# Tuning a minibinder against a Nitrobacteraceae peptidase

The target is a peptidase from Nitrobacteraceae, possibly one domain of a larger protein. Its binding site combines loops with parts of strands and helices, and is rich in arginine, glycine and serine.

Target sequence: MTDGSPATTTMSVSGERVVGGRPAGCPSSFCGCGASLRVFGRVVPELNLASNWLRFPRTAPAPGMVAARRGHVFVLEQHLAGDTWMAYDANSGGHATRIHARSLRGYTVVNPRG

Starting 67-residue minibinder: LEDLVGMTMAEMSDAQADRLADYFLELAEENDDSIDEAVRNRAVDWGLTSASDKRALRERMRARKAA

Computed backbone of the complex, before any changes:
């Protein structure tokens, strides 16, 4: 099981793209930590909890903004249709980080730079 | 559910614990988690970190899903 490429992208049957597992430096509950690495390029320990993202100002959905609810957080990459976005989605099942389509239903979109 | 943050499962009323379990079932479905995975990955956002709290939440989720 060793191809020497820890960041190997894997396509799934459902069309999602697995882009990695738990990033180095992240805890086992890594959705917030993965989002911090994507957005800021570094771990921000306070944001390891998904709920702490809700403290940022709310904003309209846009690339680079973050969708958050208590329990999960993901980064908006590209609008697809309606409330559905291509998302950078750390800890999105199976201990994986995925780029895949997600709905914003139930989420608050925040501006982590504002 | 903000009102539940920081409570142990034993402190919650049945209605409170059922609301939390239903929320966790929703999280599990959207993230393609098993019940065990959802609790493992996400209970920390409510401060539910002890083995007994996690066990109680999983049991309630299983009961709610079966109903």
């Amino acid at each position: 099981m060793t191809d020497g490429s820890p960041a190997t992208t894997t396509m799934s049957v459902s069309g999602e793209r697995v882009v990695g597992g738990r990033p180095a430096g992240c805890p086992s509950s890594f959705c917030g930590c993965g989002a911090s690495l994507r957005v800021f390029g570094r771990v921000v320990p306070e944001l390891n909890l998904a709920s702490n993202w809700l403290r940022f100002p709310r904003t309209a959905p846009a690339p680079g903004m973050v969708a958050a609810r208590r329990g999960h957080v993901f980064v908006l990459e590209q609008h697809l249709a309606g409330d559905t976005w291509m998302a950078y989605d750390a800890n999105s099942g199976g201990h994986a980080t995925r780029i895949h389509a997600r709905s914003l239903r139930g989420y608050t979109v925040v501006n982590p730079r504002g | 559910l903000e009102d539940l943050v920081g409570m142990t499962m034993a402190e919650m009323s049945d209605a409170q614990a059922d609301r939390l379990a239903d929320y966790f079932l929703e999280l599990a479905e959207e993230n393609d988690d098993s019940i065990d995975e959802a609790v493992r990955n996400r209970a920390v956002d409510w401060g539910l970190t002890s083995a007994s709290d996690k066990r109680a939440l999983r049991e309630r989720m299983r009961a709610r899903k079966a109903a």

All structures and binding effects here are computed, and would need experiments to confirm them. Each variant is built from and compared with the incumbent, the best design so far. Residues belong to the binder unless marked as the target's.

## Asp33Glu/Val44Ile

Loop residue Asp33 grazes target Gly93, while Val44 in helix 2 rests on target Leu49. The variant ranks better and becomes the incumbent. Glu33 brushes target Asn91 and Gly93, Ile44 keeps the leucine contact, and Arg42 gains packing against target His72. Either larger side chain may improve the fit.

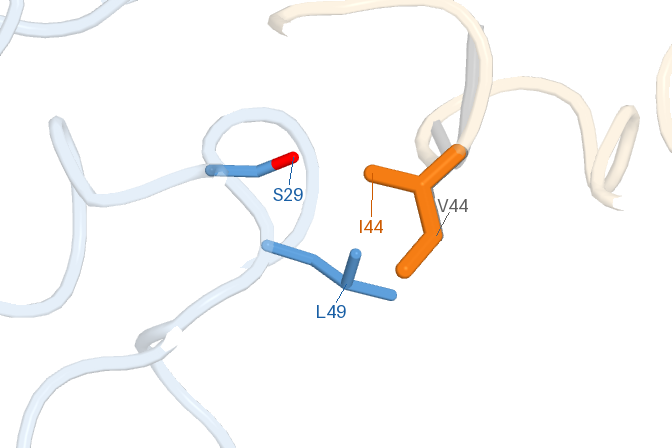
Val44Ile beside target Ser29 and Leu49, with the old side chain gray, the new one orange and target residues blue. Here and below, any dashes link polar atoms that lie close in one sampled model; the text goes by what most predictions agree on, which may be fewer bonds.

## Glu33Ile/Ile44Val

Glu33 lightly contacts target Asn91 and Gly93, and Ile44 meets target Leu49. Computed binding goes down sharply, with no reliable pose. Valine was already tolerated at 44, so suspicion falls on placing a branched hydrophobic residue in the loop.

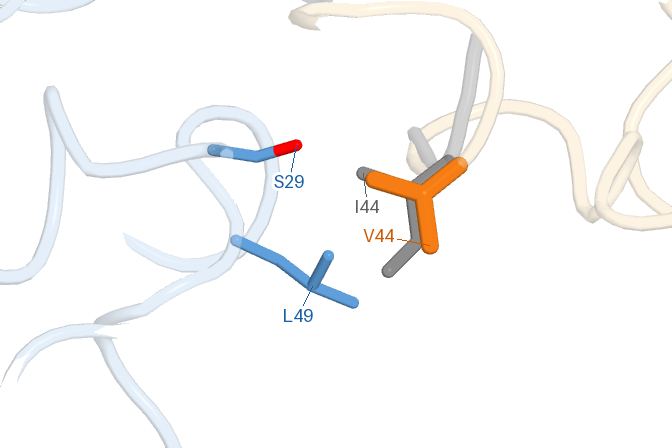
Ile44Val near target Ser29 and Leu49, overlaid on the incumbent's pose.

## Asn41Tyr/Asp45Val

In helix 2, Asn41 hydrogen-bonds to target Ser29 and Asn91, and Asp45 to target Ala50, Ser51, Arg70 and Gly71. This variant ranks far worse and cannot be placed confidently. Valine's side chain cannot hydrogen-bond, and tyrosine may be too bulky.

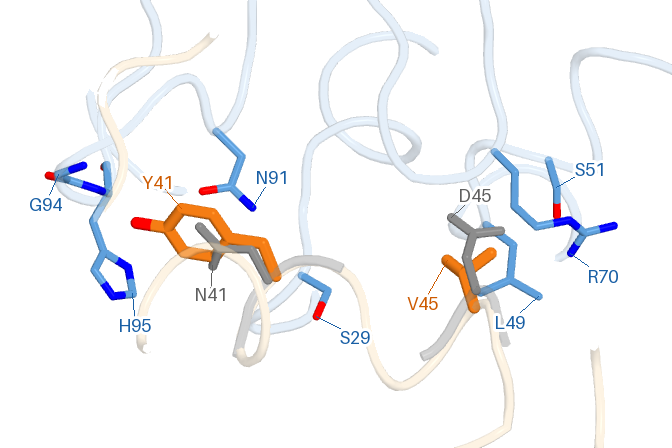
Asn41Tyr/Asp45Val near target Ser29, Ser51, Arg70 and Asn91, overlaid on the incumbent's pose.

## Glu26Lys/Asp45Glu

Glu26 in helix 1 forms a salt bridge with target Arg69, while Asp45 bonds to the target backbone at Ala50, Ser51 and Gly71. Computed binding goes down steeply. Lys26 finds no lasting partner, and Leu27 loses its packing against target Arg69. Glu45 keeps most of the hydrogen bonds, but not the one to target Gly71. Both the reversed charge and the longer acid could contribute.

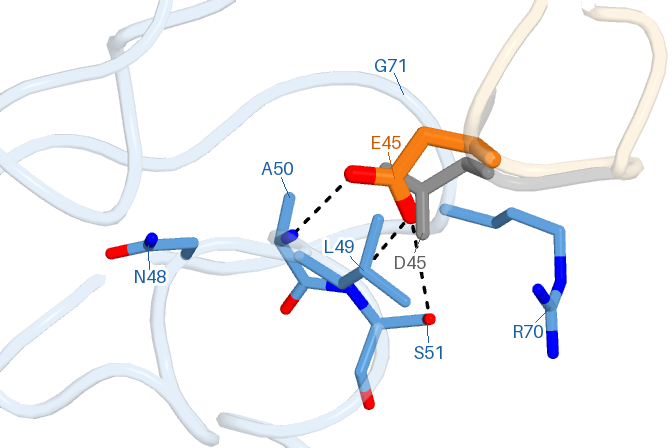
Asp45Glu among target Leu49, Ala50, Ser51, Arg70 and Gly71.

## Glu29Arg/Trp46Phe

Glu29 in helix 1 has no stable target contact, whereas Trp46 in helix 2 lies against target Arg70 and Gly71. The pair ranks better and is carried forward. Arg29 also lacks a steady partner, and Phe46 retains only the arginine contact. Asp45 gains a salt bridge to target Arg70 and packing against target Ser51, while Leu27 slips off target Arg69. The smaller ring may let Asp45 settle in, though neither substitution is tested alone.

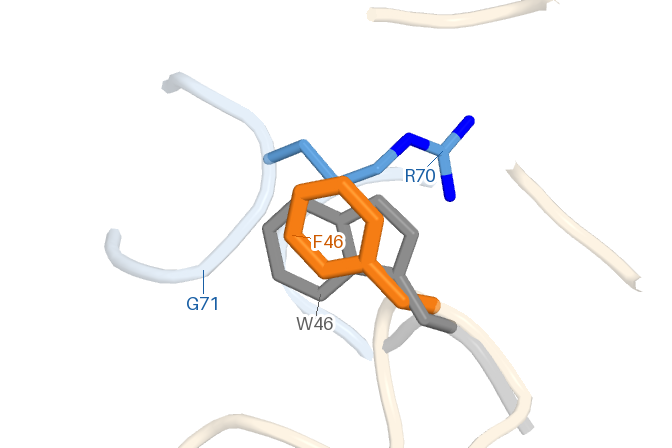
Trp46Phe beside target Arg70 and Gly71.

## Ile44Val/Ala51Ser

Ile44 touches target Leu49, and Ala51 in helix 3 makes no persistent contact. Computed binding is essentially unchanged, so the incumbent stays. Val44 still reaches the leucine, and the binder's new Ser51 remains unengaged. Position 44 appears to accept either side chain, which points to position 33 in the earlier paired substitutions.

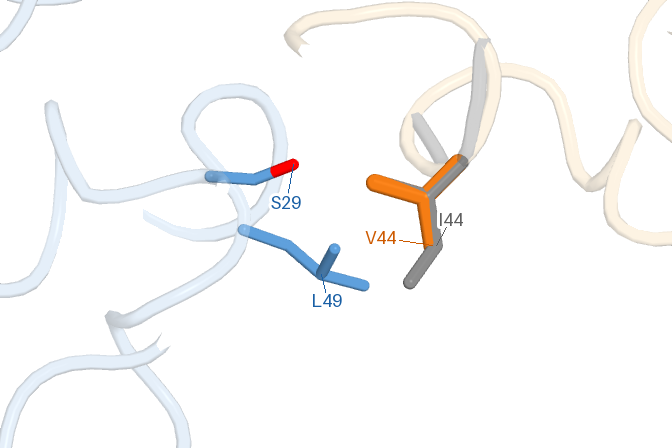
Ile44Val beside target Ser29 and Leu49.

## Glu2Gly/Glu26His

Glu2, in the N-terminal loop, pairs with target Arg70, as Glu26 does with target Arg69. The result ranks far worse, without a dependable pose. Removing acidic partners from these adjacent arginines is a plausible cause.

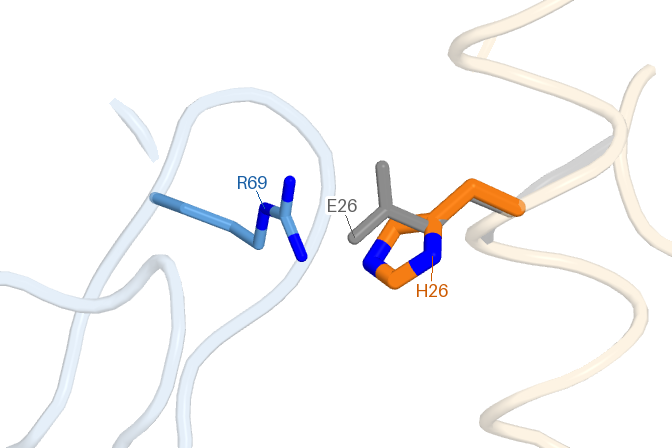
Glu26His near target Arg69, overlaid on the incumbent's pose.

## Leu27Thr/Phe46Asp

Leu27 in helix 1 sits against target Gly71, and Phe46 against target Arg70. Computed binding goes far down, and the binder's placement is uncertain. Both substitutions remove nonpolar surface, which this target loop may need even beside a positive charge.

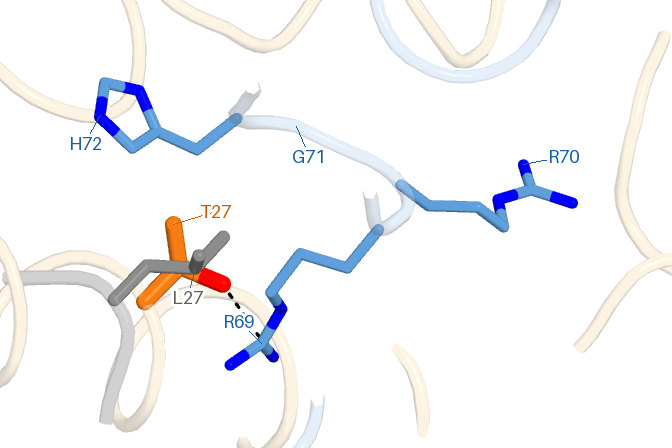
Leu27Thr beside target Arg69, Arg70, Gly71 and His72.

## Glu26Lys/Arg40Lys

Glu26 bridges to target Arg69, while Arg40 in helix 2 skims target Ser29 and His95. The variant ranks much worse and yields no trustworthy pose. Since Arg40Lys conserves charge at a marginal contact, the likelier cause is Lys26 facing an arginine.

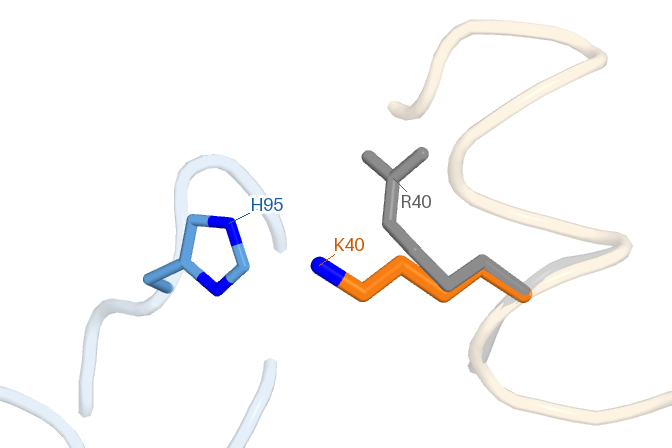
Arg40Lys near target His95, overlaid on the incumbent's pose.

## Glu37Asp/Arg40His

Glu37 in helix 2 hydrogen-bonds to the backbone of target Gly94, and Arg40 only brushes target Ser29 and His95. Computed binding goes up, making this the incumbent. Asp37 nestles against target Gly94 and His95 and hydrogen-bonds to the latter, while His40 stays peripheral. Elsewhere, Asp32 gains packing and a salt bridge with target Arg98, and Glu30 gains packing against target Arg102. The shorter side chains may allow a closer approach, but their effects cannot be separated.

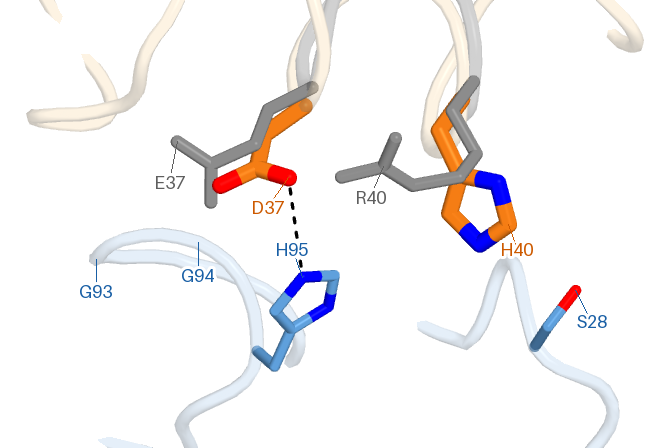
Glu37Asp/Arg40His beside target Ser28, Gly93, Gly94 and His95.

## Asn31Glu/Asp45Val

Asn31 in helix 1 hydrogen-bonds to target His72, Gly93 and Arg102, while Asp45 engages target Ser51, Arg70 and Gly71. This combination ranks far worse, with no convincing pose. Valine again removes a well-connected carboxylate, and glutamate may fit poorly where a shorter, neutral amide sat.

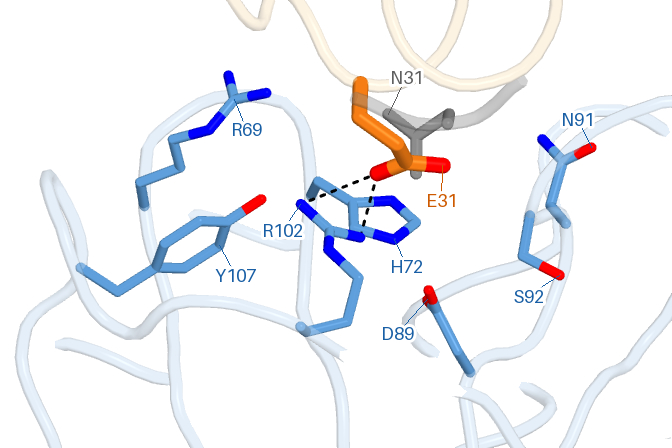
Asn31Glu among target Arg69, His72, Asp89 and Arg102.

## Leu27Gln/Phe46Ser

Leu27 and Phe46 cover target Gly71 and Arg70, respectively. Computed binding goes down heavily, leaving the new contacts unresolved. As with Leu27Thr/Phe46Asp, polar replacements probably weaken packing, either at the interface or within the binder.

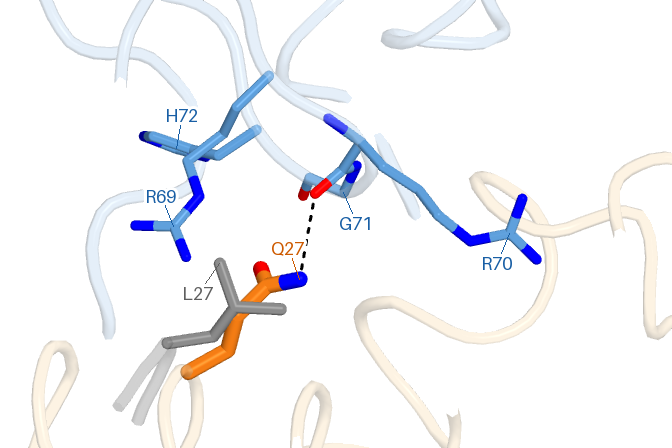
Leu27Gln beside target Arg69, Arg70, Gly71 and His72.

## Leu27Phe/Asp37Met

Leu27 contacts target Gly71, and Asp37 contacts target Gly94 and His95. The variant ranks far worse, and no clear pose emerges. Phenylalanine may crowd the target backbone, while methionine is unlikely to replace the hydrogen bond to the histidine.

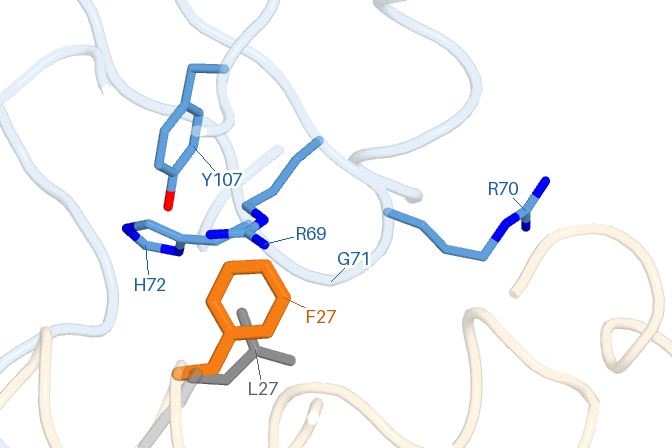
Leu27Phe near target Arg69, Gly71 and Tyr107, overlaid on the incumbent's pose.

## Tyr23Gln/Asp45Trp

Tyr23 in helix 1 lies against target Arg69, hydrogen-bonding to it and to the backbone of target Arg70. Asp45 links target Ser51, Arg70 and Gly71. With both replaced, computed binding goes far down and the pose is unreliable. Tryptophan probably cannot fit the aspartate's polar niche, and glutamine lacks tyrosine's reach and flat ring.

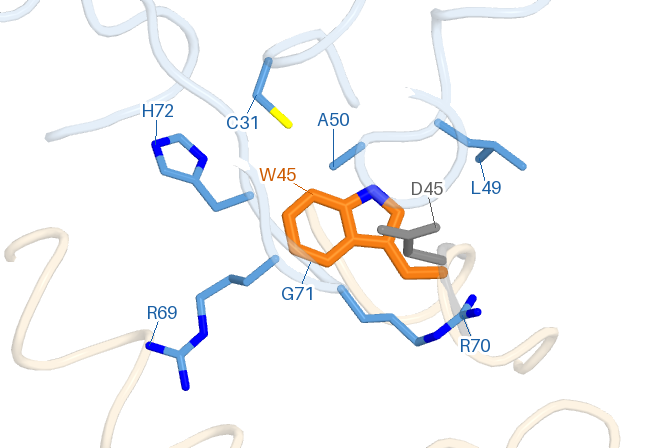
Asp45Trp near target Leu49, Ala50, Arg70 and Gly71, overlaid on the incumbent's pose.

## Asp32Thr/Asp45Tyr

Loop residue Asp32 forms a salt bridge with target Arg98, and Asp45 forms one with target Arg70. The pair ranks much worse and has no well-defined placement. Losing both charges is a likely reason, perhaps compounded by tyrosine's bulk.

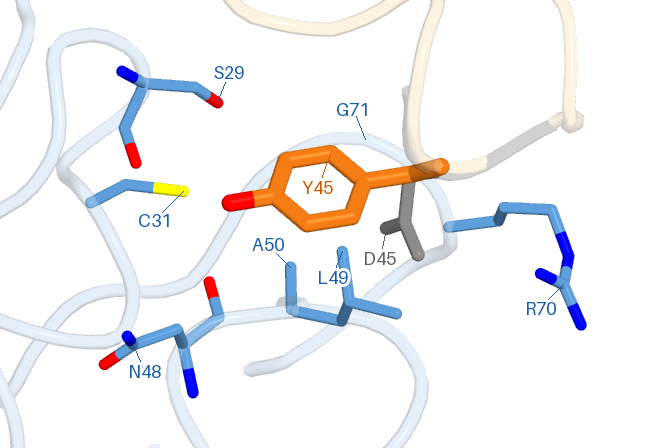
Asp45Tyr near target Leu49, Ala50, Arg70 and Gly71, overlaid on the incumbent's pose.

## Glu30Gly/Asp37Ser

Glu30 in helix 1 bridges target Arg69 and Arg102 and hydrogen-bonds to target Tyr107, while Asp37 bonds to target His95. Computed binding goes down sharply, with no credible pose. Glycine removes the bridging side chain and may loosen the helix, and serine may be a poorer partner for the histidine.

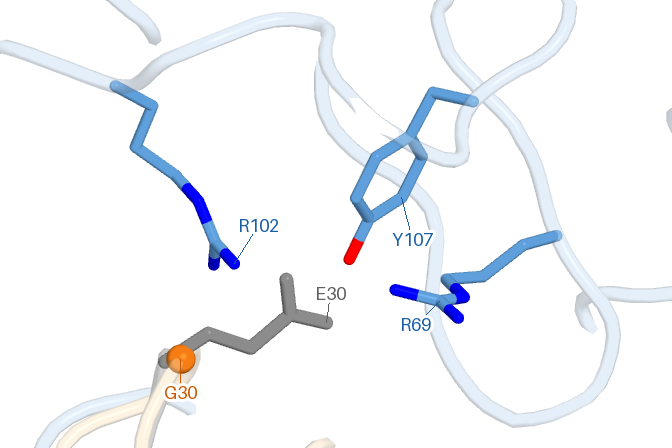
Glu30Gly near target Arg69, Arg102 and Tyr107, overlaid on the incumbent's pose.

## Asn41Ser/Asp45Ile

Asn41 hydrogen-bonds to target Ser29, Asn91 and Gly94, and Asp45 to target Ser51, Arg70 and Gly71. This variant ranks far worse, and its contacts cannot be assigned. Serine may be too short, and isoleucine would put a nonpolar group among polar partners.

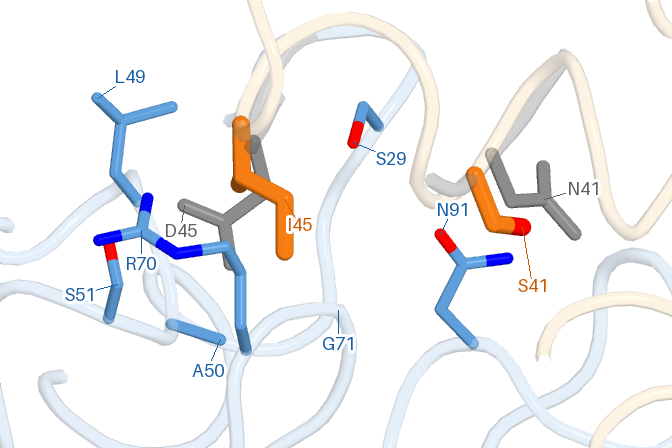
Asn41Ser/Asp45Ile near target Ser29, Ser51, Arg70 and Asn91, overlaid on the incumbent's pose.

## Glu29Arg/Asp33Glu/Glu37Asp/Arg40His/Val44Ile/Trp46Phe

The last incumbent, carrying these substitutions, is the best design overall. It ranks far better than the start and has a confidently predicted interface.

Final sequence: LEDLVGMTMAEMSDAQADRLADYFLELARENDESIDDAVHNRAIDFGLTSASDKRALRERMRARKAA

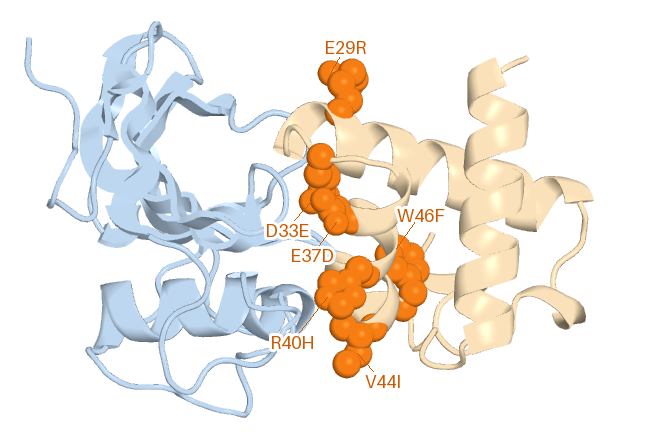
The final complex, with the target pale blue, the binder pale orange and side chains that differ from the start as orange spheres.

## What this target wants from a binder

The predictions favor acids facing the target's arginines: Glu2 and Asp45 for target Arg70, Glu26 and Glu30 for target Arg69, Glu30 also for target Arg102, and Asp32 for target Arg98. Aspartate seems especially suited to position 45, where it also bonds to target Ser51 and Gly71. Every variant replacing it ranks far worse, even with glutamate, although each carries a second substitution.

Around these charges, the models favor Tyr23, Leu27 and Phe46 for packing along target Arg69 to Gly71, and either isoleucine or valine at 44 against target Leu49. Asn31, Asp37, Asn41 and Arg42 supply hydrogen bonds to target His72 and the target stretch from Asn91 to His95.

Because the substitutions come in pairs, individual blame remains an inference. Still, the predictions argue against lysine at 26, isoleucine at 33, glycine in place of the bridging glutamates, polar residues at both 27 and 46, and bulky or hydrophobic side chains at 45.